# Mutating a nanobody against a rubrerythrin diiron-binding domain

The target was a rubrerythrin diiron-binding domain-containing protein from an Acidobacteriota bacterium.

Target sequence: MQILTVLSAIESIETSVAKLYEWFSDNFTADREASGFFFRLAMQERSHATMVAFSKGLVRRSPNDFSAIDFDMALVDDLLQTVTDFRTQNPQPSLVQALDFSMAIESHAAEGIHRTTVIQSNPDVSKMINSLAKADHEHFKLLKDYADKVRRRTKIADGMASAS

Starting nanobody, numbered sequentially along the chain: EVQLVESGGGLVQPGGSLRLSCAASGRNVEKFSFGWFRQAPGKGRELVASILRNQKFTYYPDSVEGRFTISRDNAKRMVYLQMNSLRAEDTAVYYCAAWQLADDGGPDDYWGQGTQVTVSS

Predicted complex (target, then binder):
């Protein structure tokens, strides 16, 4: 599998996730914190997509033979389809649904494509991809922390309503 | 189709200010979100500011937050980037970009040709 095919897959993942998070931001316009949280993640994912696009340009301008990268591209197709299906099946997701789905996406097996790419590409491309892998880990932690906060707030609000 | 033309780049001393402008033309420009990206030599394009189509949110990475401000004027179809307290590491080609959430798998992003900003003593 050529490096350009793998970089295109990574770009597609980053773009699809960026669009998902911006869509969540639009769905939560009445909740400023939630809308802003997803907008910030969407912009970070979009920035990642442009970094990958640049790396594809570097590879094209230096047409050296690259080692084949062995990764199950069906995992990429599954992630992309899962995102599309979620939006179709949940046109008005709850905040908890959005956070839980986002965590599932950030931990999807297709994210392993970054590790494979880092091992088998040139140093400049490897460094860029490694930084994306670190950002994905940070996104999962942010999502988890926020989901925990939201669940605690829901529990408190339910307790207050019961006390009235 | 959307077309973007940047202007306002130039040479400035460290600590100085510049205001970049992006003239947007085409159909439904008011429905687009906008961003400014920069590209230093040998590096990828880095998002440095963005503004949602409804103008409710802006985004800045930590490297420029507090120094850069994006704004838009839908009546004039202009997007601006005010850059203050400029540093040598802000030297780059700055690109205006536009995108919509809608649809479908084609290229979603439109880009200007870029304007050079050079911060040098």
């Amino acid at each position: 599998m050529q490096i350009l095919t793998v970089l295109s897959a990574i770009e597609s993942i980053e773009t699809s996730v960026a669009k998902l998070y911006e869509w969540f931001s639009d769905n939560f316009t009445a909740d400023r914190e939630a809308s802003g949280f997803f907008f910030r993640l969407a912009m970070q994912e979009r920035s990642h997509a442009t970094m990958v696009a640049f790396s594809k340009g570097l590879v094209r301008r230096s047409p050296n033979d690259f080692s084949a990268i062995d990764f199950d591209m069906a995992l990429v197709d599954d992630l992309l389809q899962t995102v599309t299906d979620f939006r179709t099946q949940n046109p008005q997701p709850s905040l908890v649904q959005a956070l839980d789905f986002s965590m599932a996406i950030e931990s999807h097996a297709a994210e392993g494509i970054h590790r494979t790419t880092v091992i088998q590409s040139n140093p400049d491309v490897s460094k860029m991809i490694n930084s994306l892998a670190k950002a994905d880990h940070e996104h999962f932690k942010l999502l988890k922390d926020y989901a925990d906060k939201v669940r605690r707030r829901t529990k408190i609000a339910d307790g207050m309503a019961s006390a009235s | 189709e959307v077309q973007l033309v940047e202007s306002g780049g130039g040479l400035v001393q460290p600590g100085g200010s510049l205001r970049l402008s992006c003239a947007a033309s085409g159909r439904n420009v008011e429905k687009f979100s906008f961003g400014w990206f920069r590209q230093a030599p040998g590096k990828g394009r880095e998002l440095v500011a963005s503004i949602l189509r409804n103008q409710k949110f802006t985004y800045y990475p930590d490297s420029v937050e507090g120094r850069f401000t994006i704004s838009r004027d839908n009546a004039k179809r202009m997007v601006y980037l005010q850059m203050n307290s400029l540093r040598a590491e802000d030297t780059a080609v700055y690109y205006c970009a536009a995108w919509q959430l809608a649809d479908d798998g084609g290229p979603d992003d439109y880009w200007g040709q870029g304007t050079q900003v050079t911060v040098s003593s």

All structures and binding outcomes here were computed, and none was checked by experiment.

## Design 1: Y59T

In the starting nanobody, the first baseline, Tyr59 of CDR2 lay against the target's Phe39, Arg40, Met43 and Gln44. The Y59T variant showed greatly reduced predicted binding and was dropped.

No reliable pose emerged. Threonine keeps a hydroxyl, but it is probably too short to cover the stretch of helix that the ring spanned.

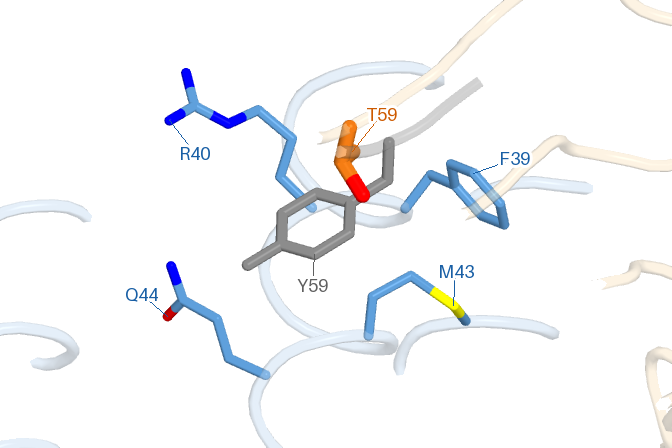
Y59T, with the old side chain in gray, the new one in orange, and target Phe39, Arg40, Met43 and Gln44 in blue. The close-ups each come from a single predicted structure, whose polar contacts are dashed; the text follows the consensus of the predictions, so the two can differ.

## Design 2: D108L

The binder was changed by D108L in CDR3, where Asp108 had rested against the target's Lys19 and formed a salt bridge with it. Predicted binding was impaired, and the baseline stayed.

The complex could not be modelled with confidence. Leucine cannot pair with a charge, and a greasy side chain likely suited this polar spot poorly.

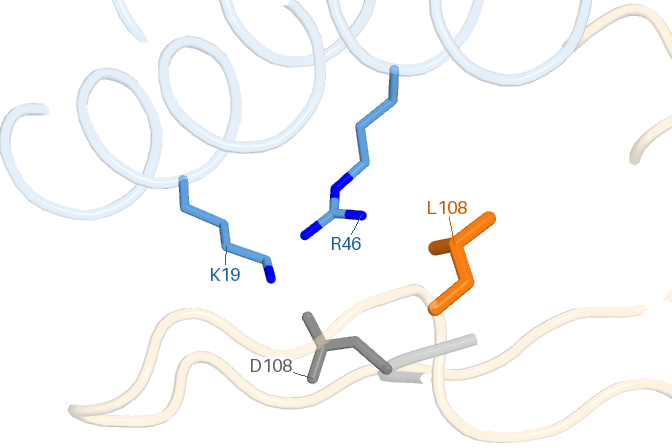
D108L near target Lys19 and Arg46.

## Design 3: W99A

Trp99 in CDR3 hydrogen-bonded to the target's Glu22 and packed against its Met43 and Arg46. Following W99A, the binder was expected to bind far less tightly, so the mutation was discarded.

There was no trustworthy pose to inspect. Alanine lacks both the indole's broad face and its NH donor, so it presumably left a gap and lost the bond to Glu22.

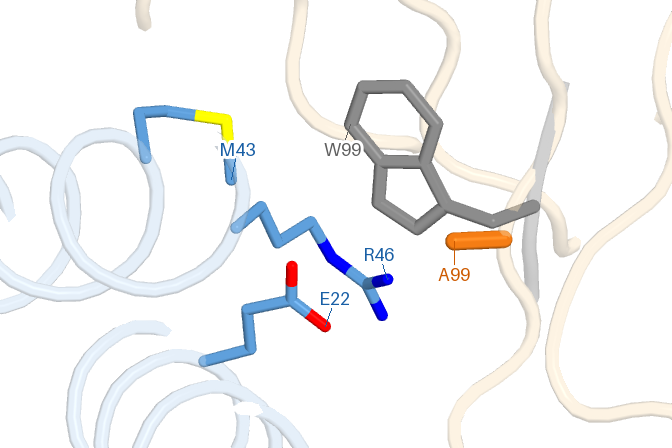
W99A with target Glu22, Met43 and Arg46.

## Design 4: S33V, Y59A and W99I

Ser33 in CDR1 hydrogen-bonded to the target's Glu22, as did Trp99, while Tyr59 covered the target patch from Phe39 to Gln44. Introducing S33V, Y59A and W99I sharply lowered predicted affinity, and none was kept.

The variant had no dependable pose. Blame could not be divided, though losing both aromatic rings was a likely cause, given designs 1 and 3.

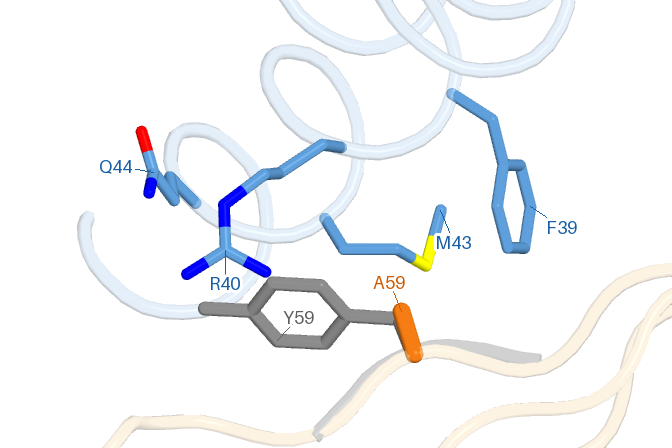
Y59A, with the variant laid onto the baseline's pose, beside target Phe39, Arg40, Met43 and Gln44.

## Design 5: R53K

Arg53 in CDR2 formed a salt bridge with the target's Asp26. The modelled interface after R53K was about as stable as before, and the baseline kept arginine.

Lys53 made the same bridge, suggesting that either positive group would serve. Elsewhere, binder Asp103 paired with target Arg87, while binder Arg45 lost a backbone hydrogen bond to target Thr50 and Asp108 stopped packing against target Lys19.

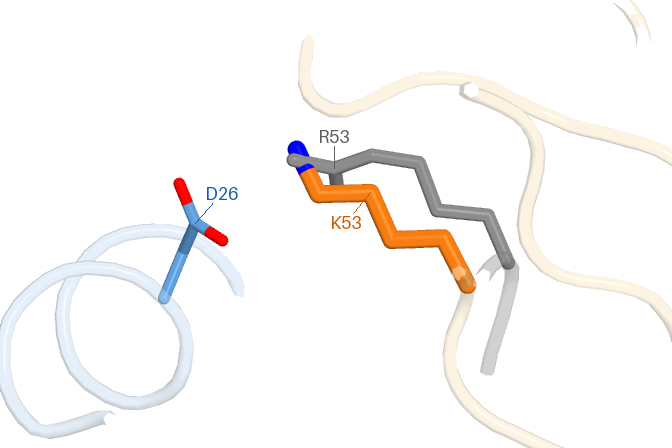
R53K next to target Asp26.

## Design 6: Y59L

Y59L put an aliphatic side chain where the binder's tyrosine had met target Phe39, Arg40, Met43 and Gln44. The predicted verdict was strongly destabilizing, and Tyr59 stayed.

No credible pose was found. With threonine also faring badly, this suggested that hydrophobicity alone was insufficient and that tyrosine's reach and flat shape mattered.

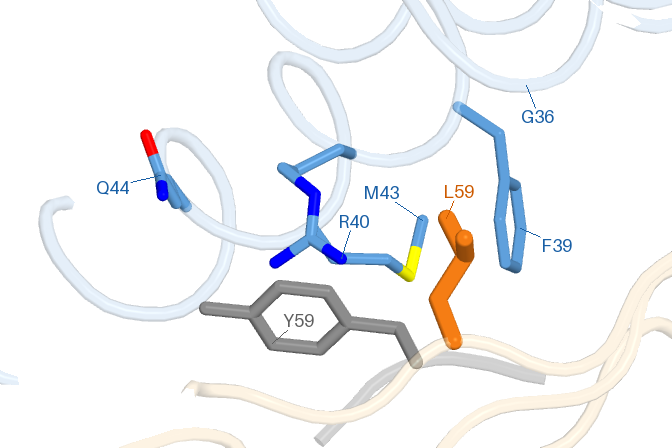
Y59L among target Gly36, Phe39, Arg40, Met43 and Gln44.

## Design 7: F57N

Phe57 in CDR2 sat against the target's Arg32, Ser35, Gly36 and Phe39. The F57N variant showed greatly improved predicted binding and became the baseline.

Asn57 still touched Phe39 and added a hydrogen bond to Ser35. A compact amide probably suited this partly polar surface better than a bulky ring that could not hydrogen-bond. The surroundings shifted too: binder Leu52 reached target Ser25, and Leu101 made a backbone hydrogen bond to target Arg87. Binder Arg45 and Lys56 lost their bonds to target Thr50 and Thr29, respectively, and Asp108 lost its packing against Lys19.

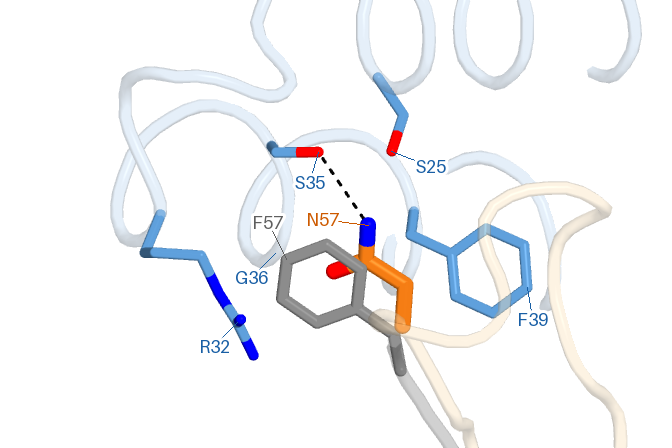
F57N with target Ser25, Arg32, Ser35, Gly36 and Phe39.

## Design 8: W99H

The new baseline was changed by W99H, replacing the indole that hydrogen-bonded to target Glu22 and lay against Glu22, Met43 and Arg46. What followed was weaker predicted binding, so tryptophan stayed.

His99 touched only Arg46. Histidine is aromatic and can donate a hydrogen bond, but it seemed too small to span this site. New contacts from binder Ser50 to target Phe39 and from binder Asp108 to target Lys19 did not compensate.

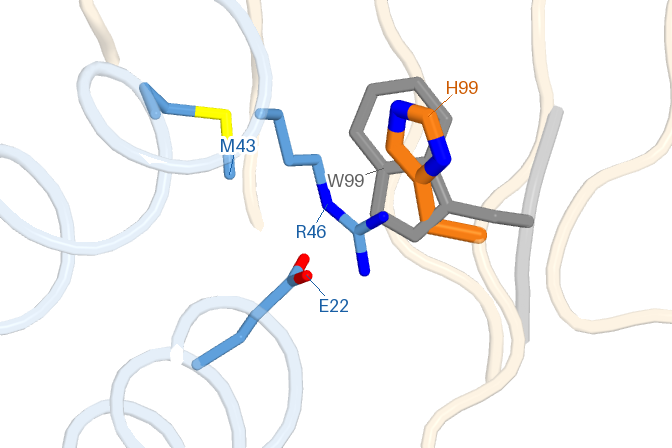
W99H beside target Glu22, Met43 and Arg46.

## Design 9: N54L, K56Q and N57Y

In CDR2, Asn54 hydrogen-bonded to target Thr29, Lys56 had a backbone hydrogen bond with target Arg32, and Asn57 bonded to target Ser35 while touching Phe39. Following N54L, K56Q and N57Y, the binder was predicted to hold the target far less tightly, and the set was dropped.

The pose was too uncertain to read. Restoring a large ring at 57 may have undone the gain of design 7, but the other mutations could also have contributed.

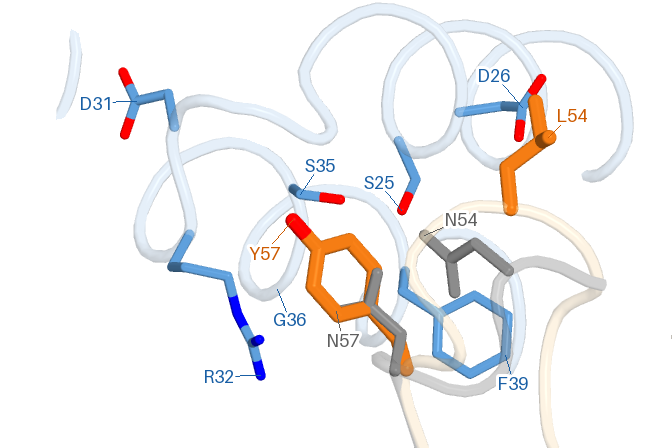
N57Y and N54L, with the variant laid onto the baseline's pose, near target Ser25, Asp26, Arg32, Ser35 and Phe39.

## Design 10: K56Y, Y59D and L101K

Binder Lys56 had its backbone bond with target Arg32, and Tyr59 covered the patch around target Phe39. Leu101 in CDR3 packed against target Glu22 and Asp26, with a backbone bond to Arg87. Introducing K56Y, Y59D and L101K cut predicted affinity heavily, leaving the baseline unchanged.

No convincing complex was obtained. Losing Tyr59 could have been enough, so this said little about the other positions.

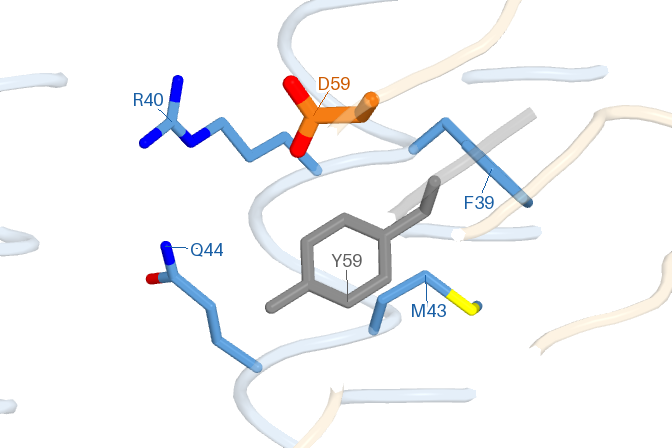
Y59D facing target Phe39, Arg40, Met43 and Gln44.

## Design 11: L101R

L101R placed a positive charge where the binder's leucine had touched the target's acidic Glu22 and Asp26. The modelled interface was much less stable, and Leu101 was retained.

Arg101 did form a salt bridge with Asp26, but the Glu22 packing and the backbone bond to Arg87 disappeared, as did binder Leu52's contact with target Ser25. An exposed ion pair competes with water, and this one probably could not repay the loss of leucine's fit.

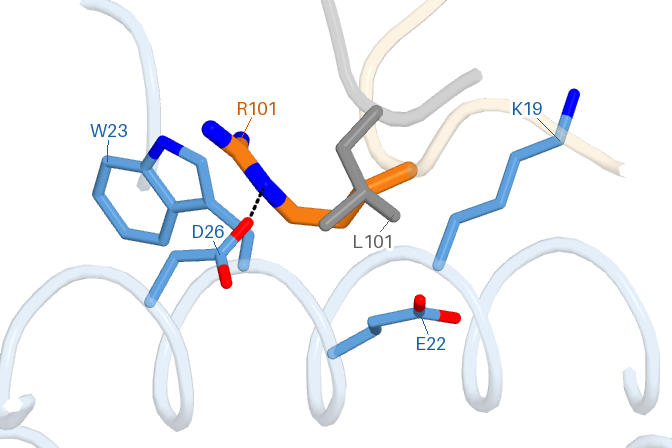
L101R with target Lys19, Glu22, Trp23 and Asp26.

## Design 12: S33T

S33T added a methyl group to the CDR1 serine that hydrogen-bonded to target Glu22. The predicted verdict was stabilizing, and this became the baseline.

Thr33 kept the hydrogen bond and also packed against Glu22 and Phe39. The methyl likely filled spare room without disturbing the hydroxyl. Elsewhere, binder Leu101 reached target Trp23, and Asp108 regained its salt bridge with target Lys19.

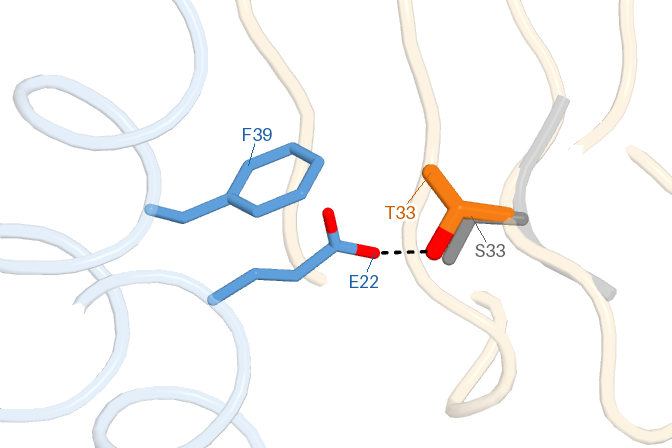
S33T beside target Glu22 and Phe39.

## Design 13: I51T, Y59R and W99F

Ile51 in CDR2 only grazed target Phe39, whereas Tyr59 and Trp99 made their usual broad contacts, both including target Met43. The variant with I51T, Y59R and W99F showed far weaker predicted binding and was set aside.

It gave no reliable pose. Arginine at 59 would have faced the like charge of target Arg40, and phenylalanine at 99 could not hydrogen-bond to target Glu22. Either might have hurt, but neither was tested alone.

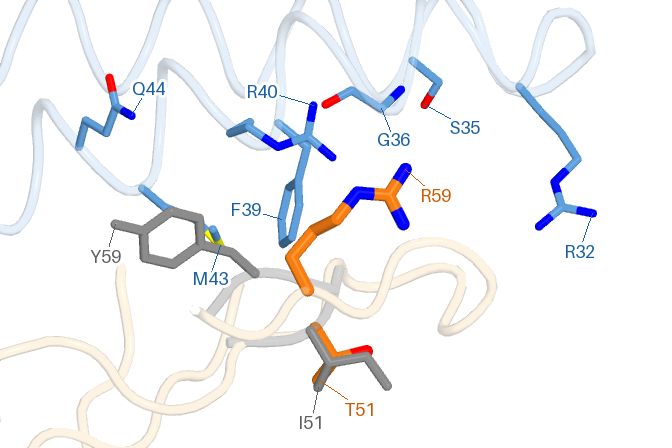
Y59R and I51T near target Gly36, Phe39, Arg40, Met43 and Gln44.

## Design 14: W99H

The binder was again changed by W99H, now with Thr33 present. Trp99 had still been bonded to target Glu22 and packed against Met43 and Arg46. Predicted binding was severely impaired, and the baseline stood.

His99 once more reached only Arg46, while binder Leu47 picked up target Ser47. Thr33's grip on Glu22 apparently could not replace the indole's, though the contacts did not explain why the penalty exceeded that in design 8.

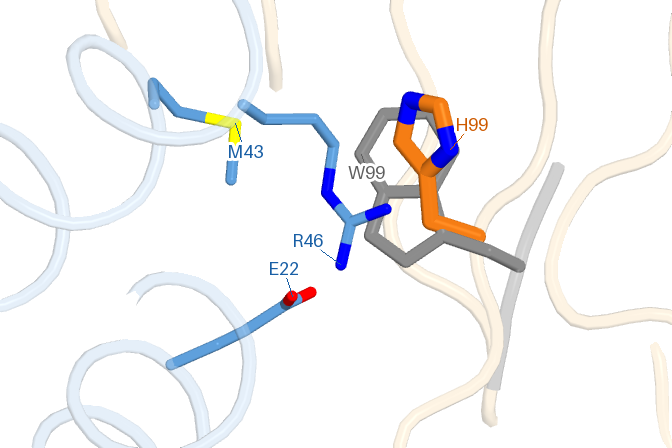
W99H with target Glu22, Met43 and Arg46.

## Design 15: Y59G, L101H and D108N

Binder Tyr59 covered the patch around target Phe39, Leu101 lay against target Glu22, Trp23 and Asp26, and Asp108 paired with target Lys19. Following Y59G, L101H and D108N, the binder was expected to bind much more weakly, and nothing was carried forward.

Its placement was uncertain. Removing the side chain at 59 was the obvious suspect, which left the effects of histidine and asparagine unknown.

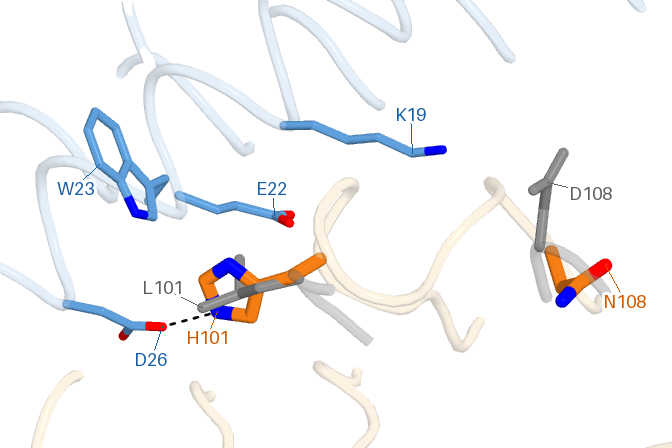
L101H and D108N near target Lys19, Glu22, Trp23 and Asp26.

## Design 16: L52N, R53W and Q55G

In CDR2, Leu52 packed against target Glu22, Ser25 and Phe39, Arg53 formed a salt bridge with target Asp26, and Gln55 had no persistent contact. Introducing L52N, R53W and Q55G raised predicted affinity, and all were carried into the baseline.

Asn52 touched only Phe39, Trp53 hydrogen-bonded to Asp26, and Gly55 made no steady contact. Binder Lys56 regained its backbone bond with target Arg32, Leu101 traded target Asp26 for Lys19, and Asn54 left target Thr29. These contacts did not clearly explain the gain. Glycine may have eased the loop's turn, but no single mutation could be credited.

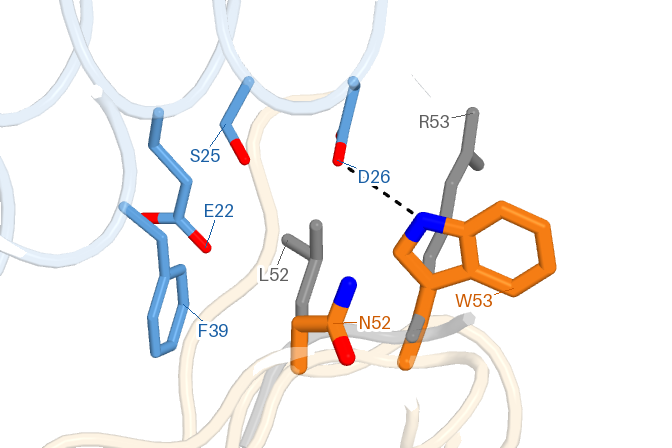
L52N and R53W with target Glu22, Ser25, Asp26 and Phe39.

## Design 17: W53K

W53K returned a positive charge to the CDR2 position where tryptophan hydrogen-bonded to target Asp26. The modelled interface was about as stable as before, so Trp53 stayed.

Lys53 formed a salt bridge with Asp26, while binder Asp108 lost its bridge to target Lys19. Arginine, lysine and tryptophan could all donate to Asp26, which suggested that a charge at 53 was optional.

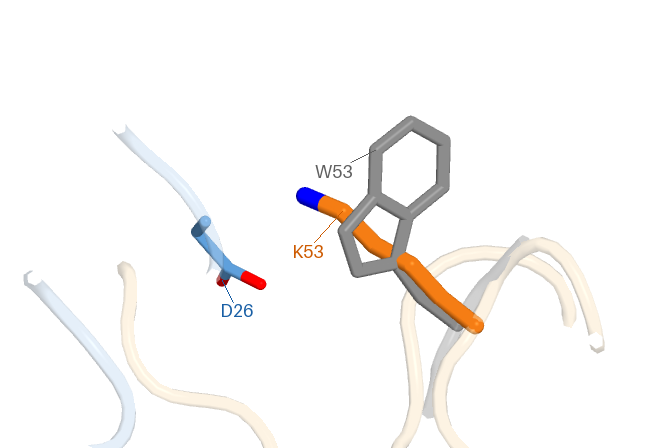
W53K next to target Asp26.

## The final design and what this target wants

Design 16 was the best overall, with a confidently modelled interface and far better predicted binding than the start. It carried S33T, L52N, R53W, Q55G and F57N.

Final sequence: EVQLVESGGGLVQPGGSLRLSCAASGRNVEKFTFGWFRQAPGKGRELVASINWNGKNTYYPDSVEGRFTISRDNAKRMVYLQMNSLRAEDTAVYYCAAWQLADDGGPDDYWGQGTQVTVSS

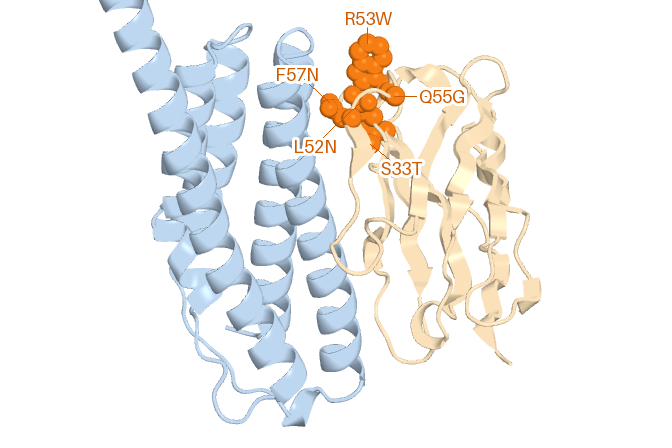
The final complex, with the target in pale blue, the binder in pale orange and the side chains that differ from the start as orange spheres.

The predictions favored two large aromatic anchors on the binder: Tyr59 across target Phe39, Arg40, Met43 and Gln44, and Trp99 against target Met43 and Arg46, bonded to Glu22. Every design that replaced either fared worse.

Around them, the predictions favored small polar side chains. Thr33 combined a hydroxyl for target Glu22 with packing against Phe39, and Asn57 ended up hydrogen-bonded to target Ser25, Arg32 and Ser35. Position 53 accepted charged or neutral donors to target Asp26, while Asn52 and Gly55 were supported only as part of a set. In CDR3, leucine was preferred to arginine at 101, and aspartate to leucine at 108, although the bridge to target Lys19 came and went. The binder's framework added Phe37 against target Thr50, Leu47 and Ser50 against Met43, and Asp62 paired with Arg40, none of them tested by mutation.

On these predictions, the things to avoid were shrinking either anchor, putting a bulky ring at 57, making 108 hydrophobic, and giving up leucine's packing at 101 for a salt bridge.